# Side-chain swaps in an antibody Fv against a bacterial VOC family protein

The binder covers a largely helical patch on a bacterial VOC family protein, together with a neighbouring strand and loops. Small hydrophobic side chains lie along the main helix, flanked by polar and charged ones.

Target sequence: MIDHISISVRDLAHSTRFYHTVLATIGFDKLVERPDTTGFGKKYPEFWLNRRAQMEPVDGDSGVHIALRTTSKESVDRCHAAALQAGAESDGEPGFRPEYHASYYAAFVRDPDGNRIEVVSFVTDTD

Starting Fv: VH: EVQLVESGGNLVQPGGSLRLSCEVSGFTGSKNYMSWVRQAPGQGLEWLSIIYTEDIASYAESVKDRFTISRPDSKNTLYLQMNSLRAEDTGTYFCARGPVSSPGQMDVWGQGTTVTVSS VL: DIQMTQSPSSLSASVGDRVTITCQASQDISNKLNWYQQKPGKAPKLLIYGASKLQTGVSSKFSGSGSGTHFTLTISSLQPEDIATYYCQQKHMGIISFGGGTKVEIK

Predicted structure:
């Protein structure tokens, strides 16, 4: 079990607004806000932003991404749309990825600093 | 091949309302983000609104309190509800679409529908 | 808001001339700039995206360059079918804005 994830961002205020909007689509709230860090989660802070004003943008070839599970195809679509509305770049349109798993439905974005975020749901016929 | 056809442009008095439609045809399997753009007679292009999902849309400041963009999920029709119309809303209204990966890259446009706001 | 300033507002050139149009952004927009052509009485047509990438089906006589705040559109050899108004356009934080346009004519 992963306890939490921390990522670095150059502009904490901007990234806090970005993730507040984006993570709300998968049921996360802003739970902690401090001068140099912001924490998001459902009950406990699981997704953290740490301010690093002098960082270089994350390299597109860094090999790191964070996949967040959500409960429906609609939530994946809304998360991707909210991210693009808030200034993200798409790094993979919402869609099925049968090469991973038959029910795997996901989208990928890059945040303002180049951090790669995936949102995924395992879609069933009854959903 | 995707086509966009606008309709609903008309002559309307100041303070009135009008609803524009944009029919999407040609290909139904693609999800696309769609915009409305207007052009006053002899003037440049002015972006008005973009819709991403049924619940998520953005508006230009000049229209955000008066115009509503919508696209019911079950239809290939985009709408623009325009209320409290003013003379400066006179112009040709285009719908346009961008790919989901790059919404601002408007690669398909309709031919436009004309709105005249006059007494 | 990001202001997009195009220059010149209009120009006249001879058939065969190289034509250059510029676009200035009020802040750094990286390479996130598109160019459109609008012929009289017609809808706009996308020419260039990402500052320099040619849209499918567009003649290679059109080219774009620049990044940051300064961008150019070049028509390598002006022809009568190129009479149009040209617009630059950017998208930032869900807001789209166009430049004021450059009207190109043949003298």
């Amino acid at each position: 079990m992963i306890d939490h994830i921390s990522i670095s961002v150059r502009d904490l205020a901007h990234s806090t607004r970005f993730y507040h909007t984006v993570l709300a689509t998968i049921g996360f709230d802003k739970l902690v806000e401090r001068p140099d860090t912001t924490g998001f989660g459902k009950k406990y802070p699981e997704f953290w932003l740490n301010r690093r004003a002098q960082m270089e943008p994350v390299d597109g070839d860094s090999g790191v991404h964070i996949a967040l599970r959500t409960t429906s195809k609609e939530s994946v679509d809304r998360c991707h749309a909210a991210a693009l509305q808030a200034g993200a770049e798409s790094d993979g349109e919402p869609g099925f990825r049968p090469e991973y798993h038959a029910s795997y439905y996901a989208a990928f974005v890059r945040d303002p600093d180049g951090n790669r975020i995936e949102v995924v749901s395992f879609v069933t016929d009854t959903d | 091949e995707v086509q966009l056809v606008e309709s609903g442009g008309n002559l309307v008095q100041p303070g009135g309302s009008l609803r524009l439609s944009c029919e999407v045809s040609g290909f139904t399997g693609s999800k696309n983000y769609m915009s409305w753009v207007r052009q006053a007679p002899g003037q440049g292009l002015e972006w008005l609104s973009i819709i991403y999902t049924e619940d998520i849309a953005s508006y230009a400041e000049s229209v955000k309190d008066r115009f509503t963009i919508s696209r019911p999920d079950s239809k290939n029709t985009l709408y623009l509800q325009m209320n409290s119309l003013r003379a400066e809303d006179t112009g040709t209204y285009f719908c346009a679409r961008g790919p989901v990966s790059s919404p601002g890259q408007m690669d398909v446009w309709g031919q436009g529908t004309t709105v005249t706001v006059s007494s | 808001d990001i202001q997009m300033t195009q220059s010149p507002s209009s120009l006249s050139a001879s058939v065969g001339d190289r034509v250059t149009i510029t676009c200035q952004a009020s802040q750094d927009i990286s390479n996130k700039l598109n160019w459109y052509q609008q012929k009289p009485g017609k809808a706009p047509k996308l020419l260039i995206y990402g500052a320099s990438k040619l849209q499918t089906g567009v003649s290679s006589k059109f080219s774009g360059s620049g990044s940051g705040t300064h961008f150019t559109l070049t028509i390598s050899s002006l022809q009568p079918e190129d009479i149009a108004t040209y617009y630059c356009q950017q998208k930032h934080m869900g807001i789209i804005s166009f430049g004021g346009g450059t009207k190109v004519e043949i003298k």

All structures and changes in binding are computational predictions, unconfirmed by measurement. Numbering is sequential along each chain; binder residues are marked VH or VL, and unmarked residues belong to the target. Each design is built on the best so far, the current lead, and compared with it.

## VH I56→D

In the starting Fv, VH I56 of CDR-H2 rests against R78, A82 and Q85. Predicted engagement of the target wanes sharply with aspartate here, and the variant cannot be placed reliably. The swap probably trades hydrophobic contact for a charge that is costly to bury.

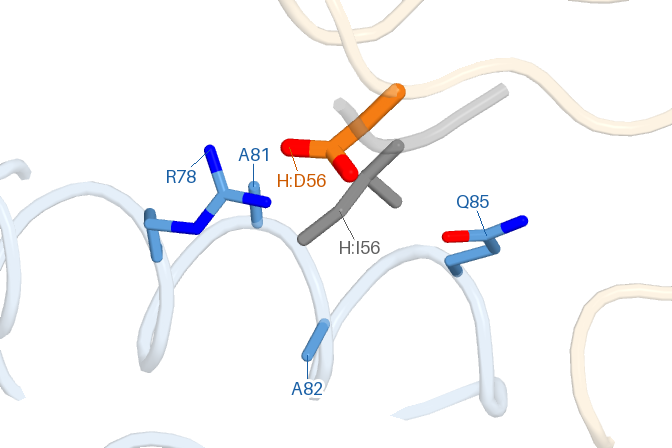
VH I56→D beside R78, A81, A82 and Q85, with the old side chain gray, the new one orange and target residues blue. Only one of the repeated predictions is pictured each time, with dashes for its possible hydrogen bonds; the text counts only contacts that most of the models share.

## VH Y52→T, A57→L and V100→H

VH Y52 covers A81, L84 and Q85, the VH A57 backbone hydrogen-bonds to Q85, and VH V100 in CDR-H3 meets E93. Set against the current lead, this design has far inferior computed binding. No dependable pose emerges. Losing the aromatic ring may matter, but the swaps cannot be separated.

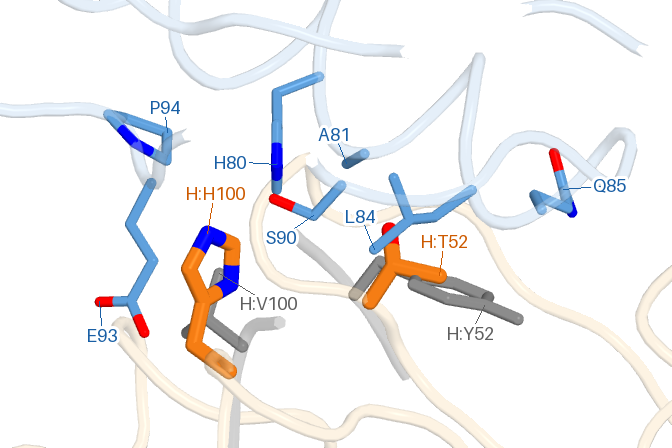
VH V100→H and Y52→T, laid onto the earlier pose, with H80, A81, L84, Q85, S90, E93 and P94.

## VH P99→R

VH P99 lies in CDR-H3 and makes no lasting contact with the target. For the arginine variant, predicted binding is higher, and it becomes the current lead. Arginine forms no stable contact either, so the cause may be indirect, perhaps altered loop shape or long-range attraction to acidic target residues.

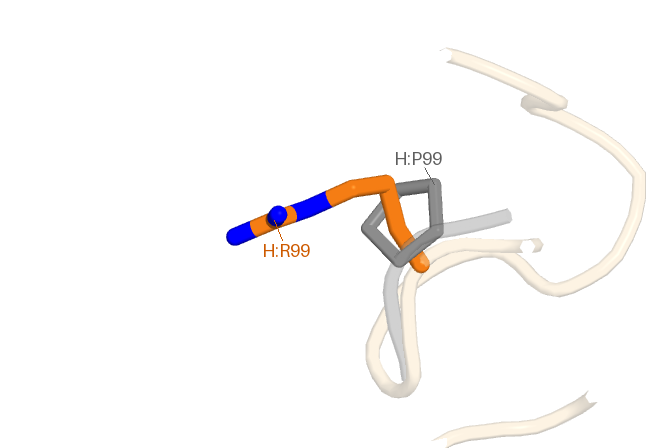
VH P99→R, with no target residue near enough to draw.

## VH E54→K, VH A57→I and VL K91→Y

VH E54 in CDR-H2 has no regular target partner, VH A57 bonds through its backbone to Q85, and VL K91 in CDR-L3 hydrogen-bonds to the L84 backbone. The variant's modelled affinity comes out ahead, and all three swaps are carried forward.

VH K54 grazes E74, VH I57 keeps the backbone bond, and VL Y91 makes no persistent contact. Charge reversal near acidic E74 is a plausible benefit, although no swap can be credited alone.

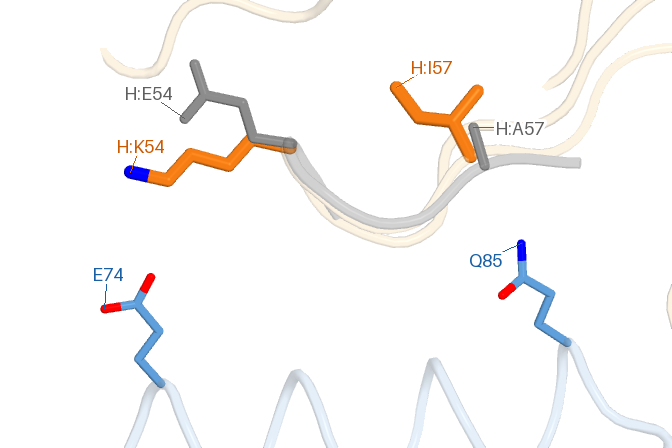
VH A57→I and E54→K with E74 and Q85.

## VH V100→K

VH V100 lies against E93. With lysine, predicted engagement persists essentially unchanged, and valine stays. Lysine also leans on E93 but forms no salt bridge, while neighbouring VH S101 loses its packing and backbone hydrogen bond to that glutamate. These losses may offset any charge attraction.

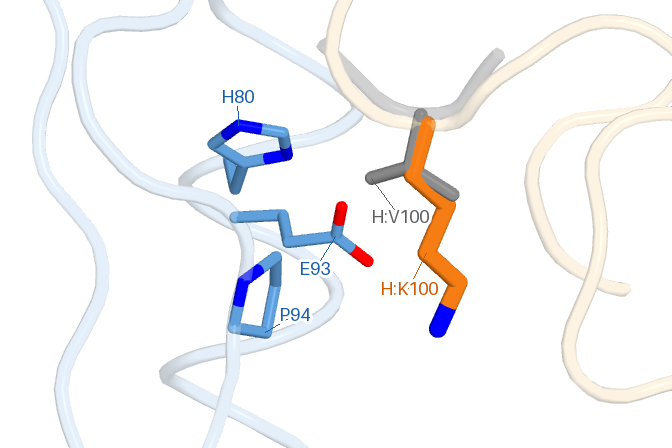
VH V100→K with H80, E93 and P94.

## VH Y33→K

VH Y33 in CDR-H1 hydrogen-bonds to H80 and sits against A81. Compared with the current lead, the lysine variant is predicted to be an inferior binder.

Lysine only brushes H80, L84 and E93. VH T53 gains contact with A81 as VH Y52 loses it, and VH S101 exchanges its E93 contacts for a bond between its backbone and that of S90. This rearrangement apparently cannot replace a rigid ring that both packs and positions a hydroxyl.

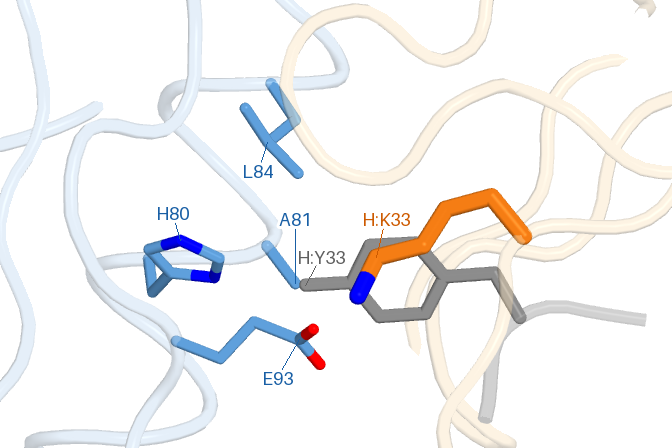
VH Y33→K with H80, A81, L84 and E93.

## VH S58→E

VH S58 in CDR-H2 hydrogen-bonds to Q85. For glutamate, computed binding is much lower. The new side chain still bonds to Q85 and also presses against it, but the VH I57 backbone bond to Q85 disappears, as does the contact of VL M93 with H14. The longer, charged residue seems to disturb the surrounding fit.

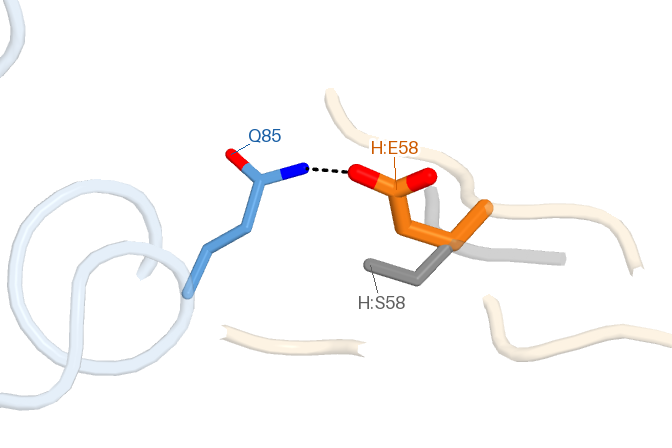
VH S58→E with Q85.

## VH Y52→F

In the current lead, VH Y52 covers A81 and Q85. The phenylalanine variant's expected affinity comes out about even, so tyrosine is retained. Both contacts survive, while VL M93 shifts from H14 to A86. The ring therefore appears to do the work, with little help from the hydroxyl.

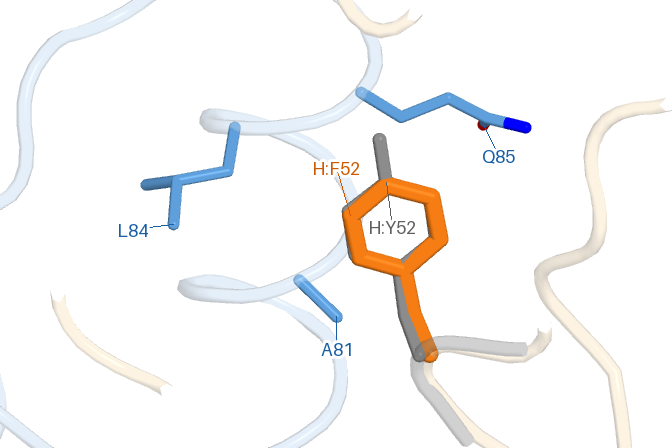
VH Y52→F with A81, L84 and Q85.

## VH T53→S, D55→S and V100→I

VH T53 skims D77, R78 and A81. VH D55 forms a salt bridge with R78 while lying near the like-charged E74, and VH V100 touches E93. Modelled engagement wanes greatly in this design.

VH S53 has no lasting contact, VH S55 scarcely reaches R78, and VH I100 still meets E93. The lost salt bridge is the likeliest cause, though it is not tested alone.

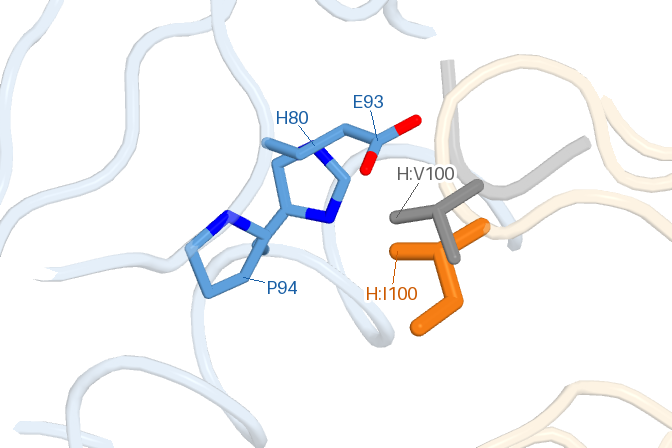
VH V100→I with H80, E93 and P94.

## VL N31→Y

VL N31 in CDR-L1 has no consistent target contact. The tyrosine variant's predicted binding is practically indistinguishable from that of the current lead, and the swap is not kept. Tyrosine adds a hydrogen bond to E89, which may gain little because it competes with water.

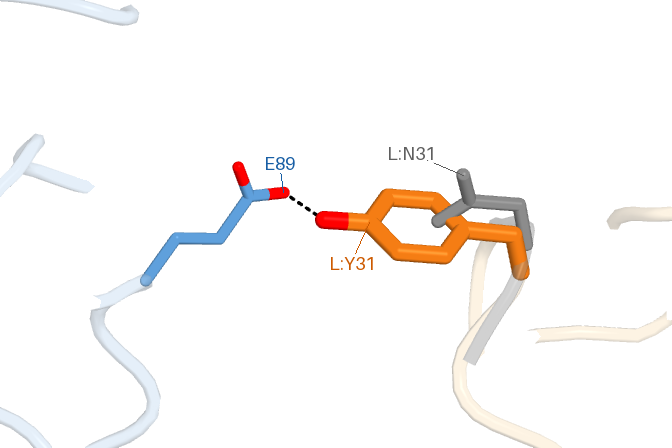
VL N31→Y with E89.

## VH I56→D, VL N31→R and VL K32→H

VH I56 now rests on A81, A82 and Q85. VL N31 has no regular partner, whereas VL K32 lies along E89 and hydrogen-bonds to the G87 backbone. For this combination, computed binding is far lower, and no trustworthy pose is found. VH I56→D was damaging alone and could suffice as an explanation, leaving the VL swaps unresolved.

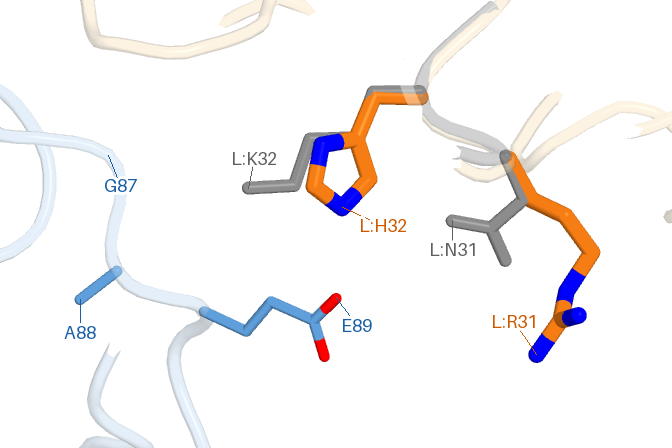
VL K32→H and N31→R, laid onto the earlier pose, with G87, A88 and E89.

## VH Y33→F, VH S58→L and VL N31→Q

VH Y33 bonds to H80 and contacts A81, VH S58 bonds to Q85, and VL N31 has no stable contact. The variant's predicted affinity comes out far behind, and its placement is uncertain. Both VH swaps remove a hydrogen-bonding hydroxyl, which may explain the decline, but individual contributions are unknown.

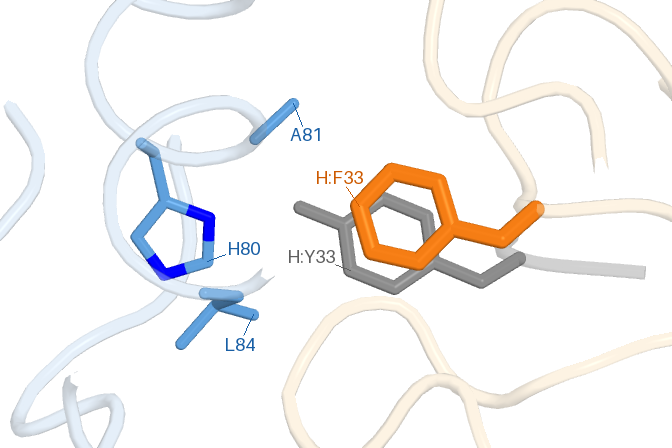
VH Y33→F with H80, A81 and L84.

## VH Y52→Q

The ring of VH Y52 lies over A81 and Q85. With glutamine, predicted engagement falls steeply, and the complex cannot be modelled with confidence. Since phenylalanine is tolerated, this position probably needs a broad aromatic face, which a flexible amide lacks.

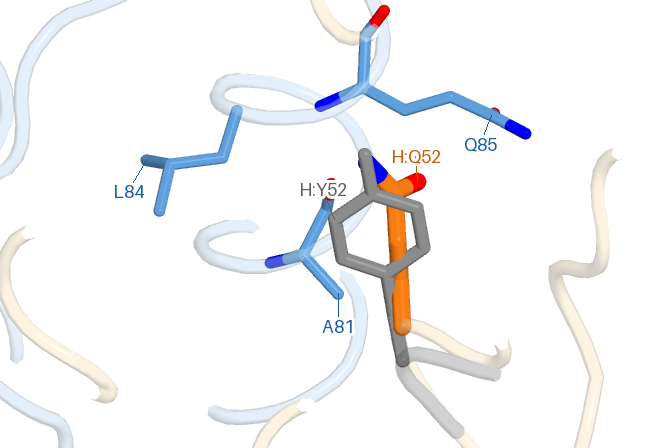
VH Y52→Q, laid onto the earlier pose, with A81, L84 and Q85.

## VH G98→N

VH G98 in CDR-H3 makes no sustained target contact. Set against the current lead, the asparagine variant shows superior computed binding and replaces it. Asparagine also lacks a steady partner, so contacts do not explain the gain. Replacing glycine may restrict the loop to more useful shapes.

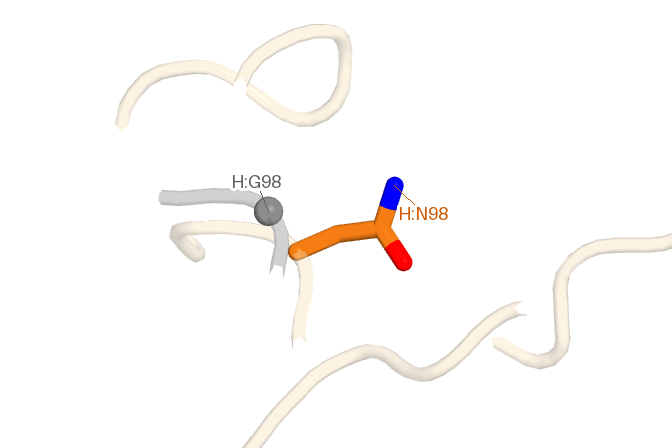
VH G98→N, with no target residue near enough to draw.

## The combined swaps

The best design carries VH E54→K, A57→I, G98→N and P99→R, together with VL K91→Y. Its predicted binding is far better than that of the starting Fv, and its interface is modelled confidently.

Final Fv: VH: EVQLVESGGNLVQPGGSLRLSCEVSGFTGSKNYMSWVRQAPGQGLEWLSIIYTKDIISYAESVKDRFTISRPDSKNTLYLQMNSLRAEDTGTYFCARNRVSSPGQMDVWGQGTTVTVSS VL: DIQMTQSPSSLSASVGDRVTITCQASQDISNKLNWYQQKPGKAPKLLIYGASKLQTGVSSKFSGSGSGTHFTLTISSLQPEDIATYYCQQYHMGIISFGGGTKVEIK

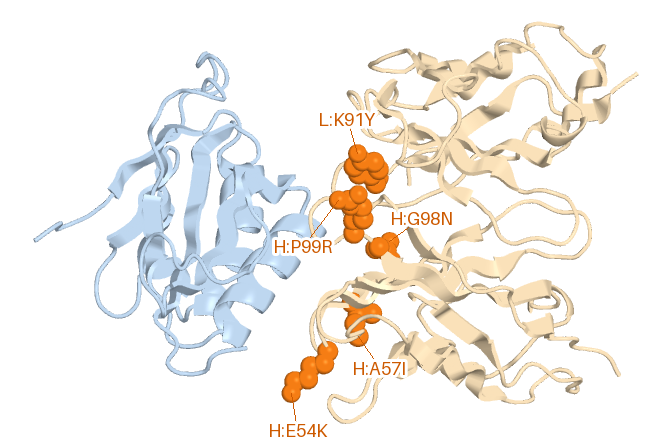
The final complex, with the target pale blue, the binder pale orange and side chains that differ from the start as orange spheres.

## What the target asks of a binder

The predictions favor hydrophobic cover over A81, A82 and Q85, supplied by an aromatic ring at VH 52 and isoleucine at VH 56. Around this core they favor keeping the polar anchors: VH Y33 to H80, small VH S58 and the VH 57 backbone to Q85, and probably acidic VH D55 to R78. In the final model, VL K32 also pairs with E89, VH V100 and S101 meet E93, and VH P103 covers L84, although none is shown to be essential.

The swaps to avoid are aspartate at VH 56, glutamate at VH 58, lysine at VH 33 and loss of the ring at VH 52. An extra peripheral hydrogen bond or complementary charge need not help. The predicted gains come from preserving the core while varying its surroundings, including CDR-H3 positions that make no stable contact with the target.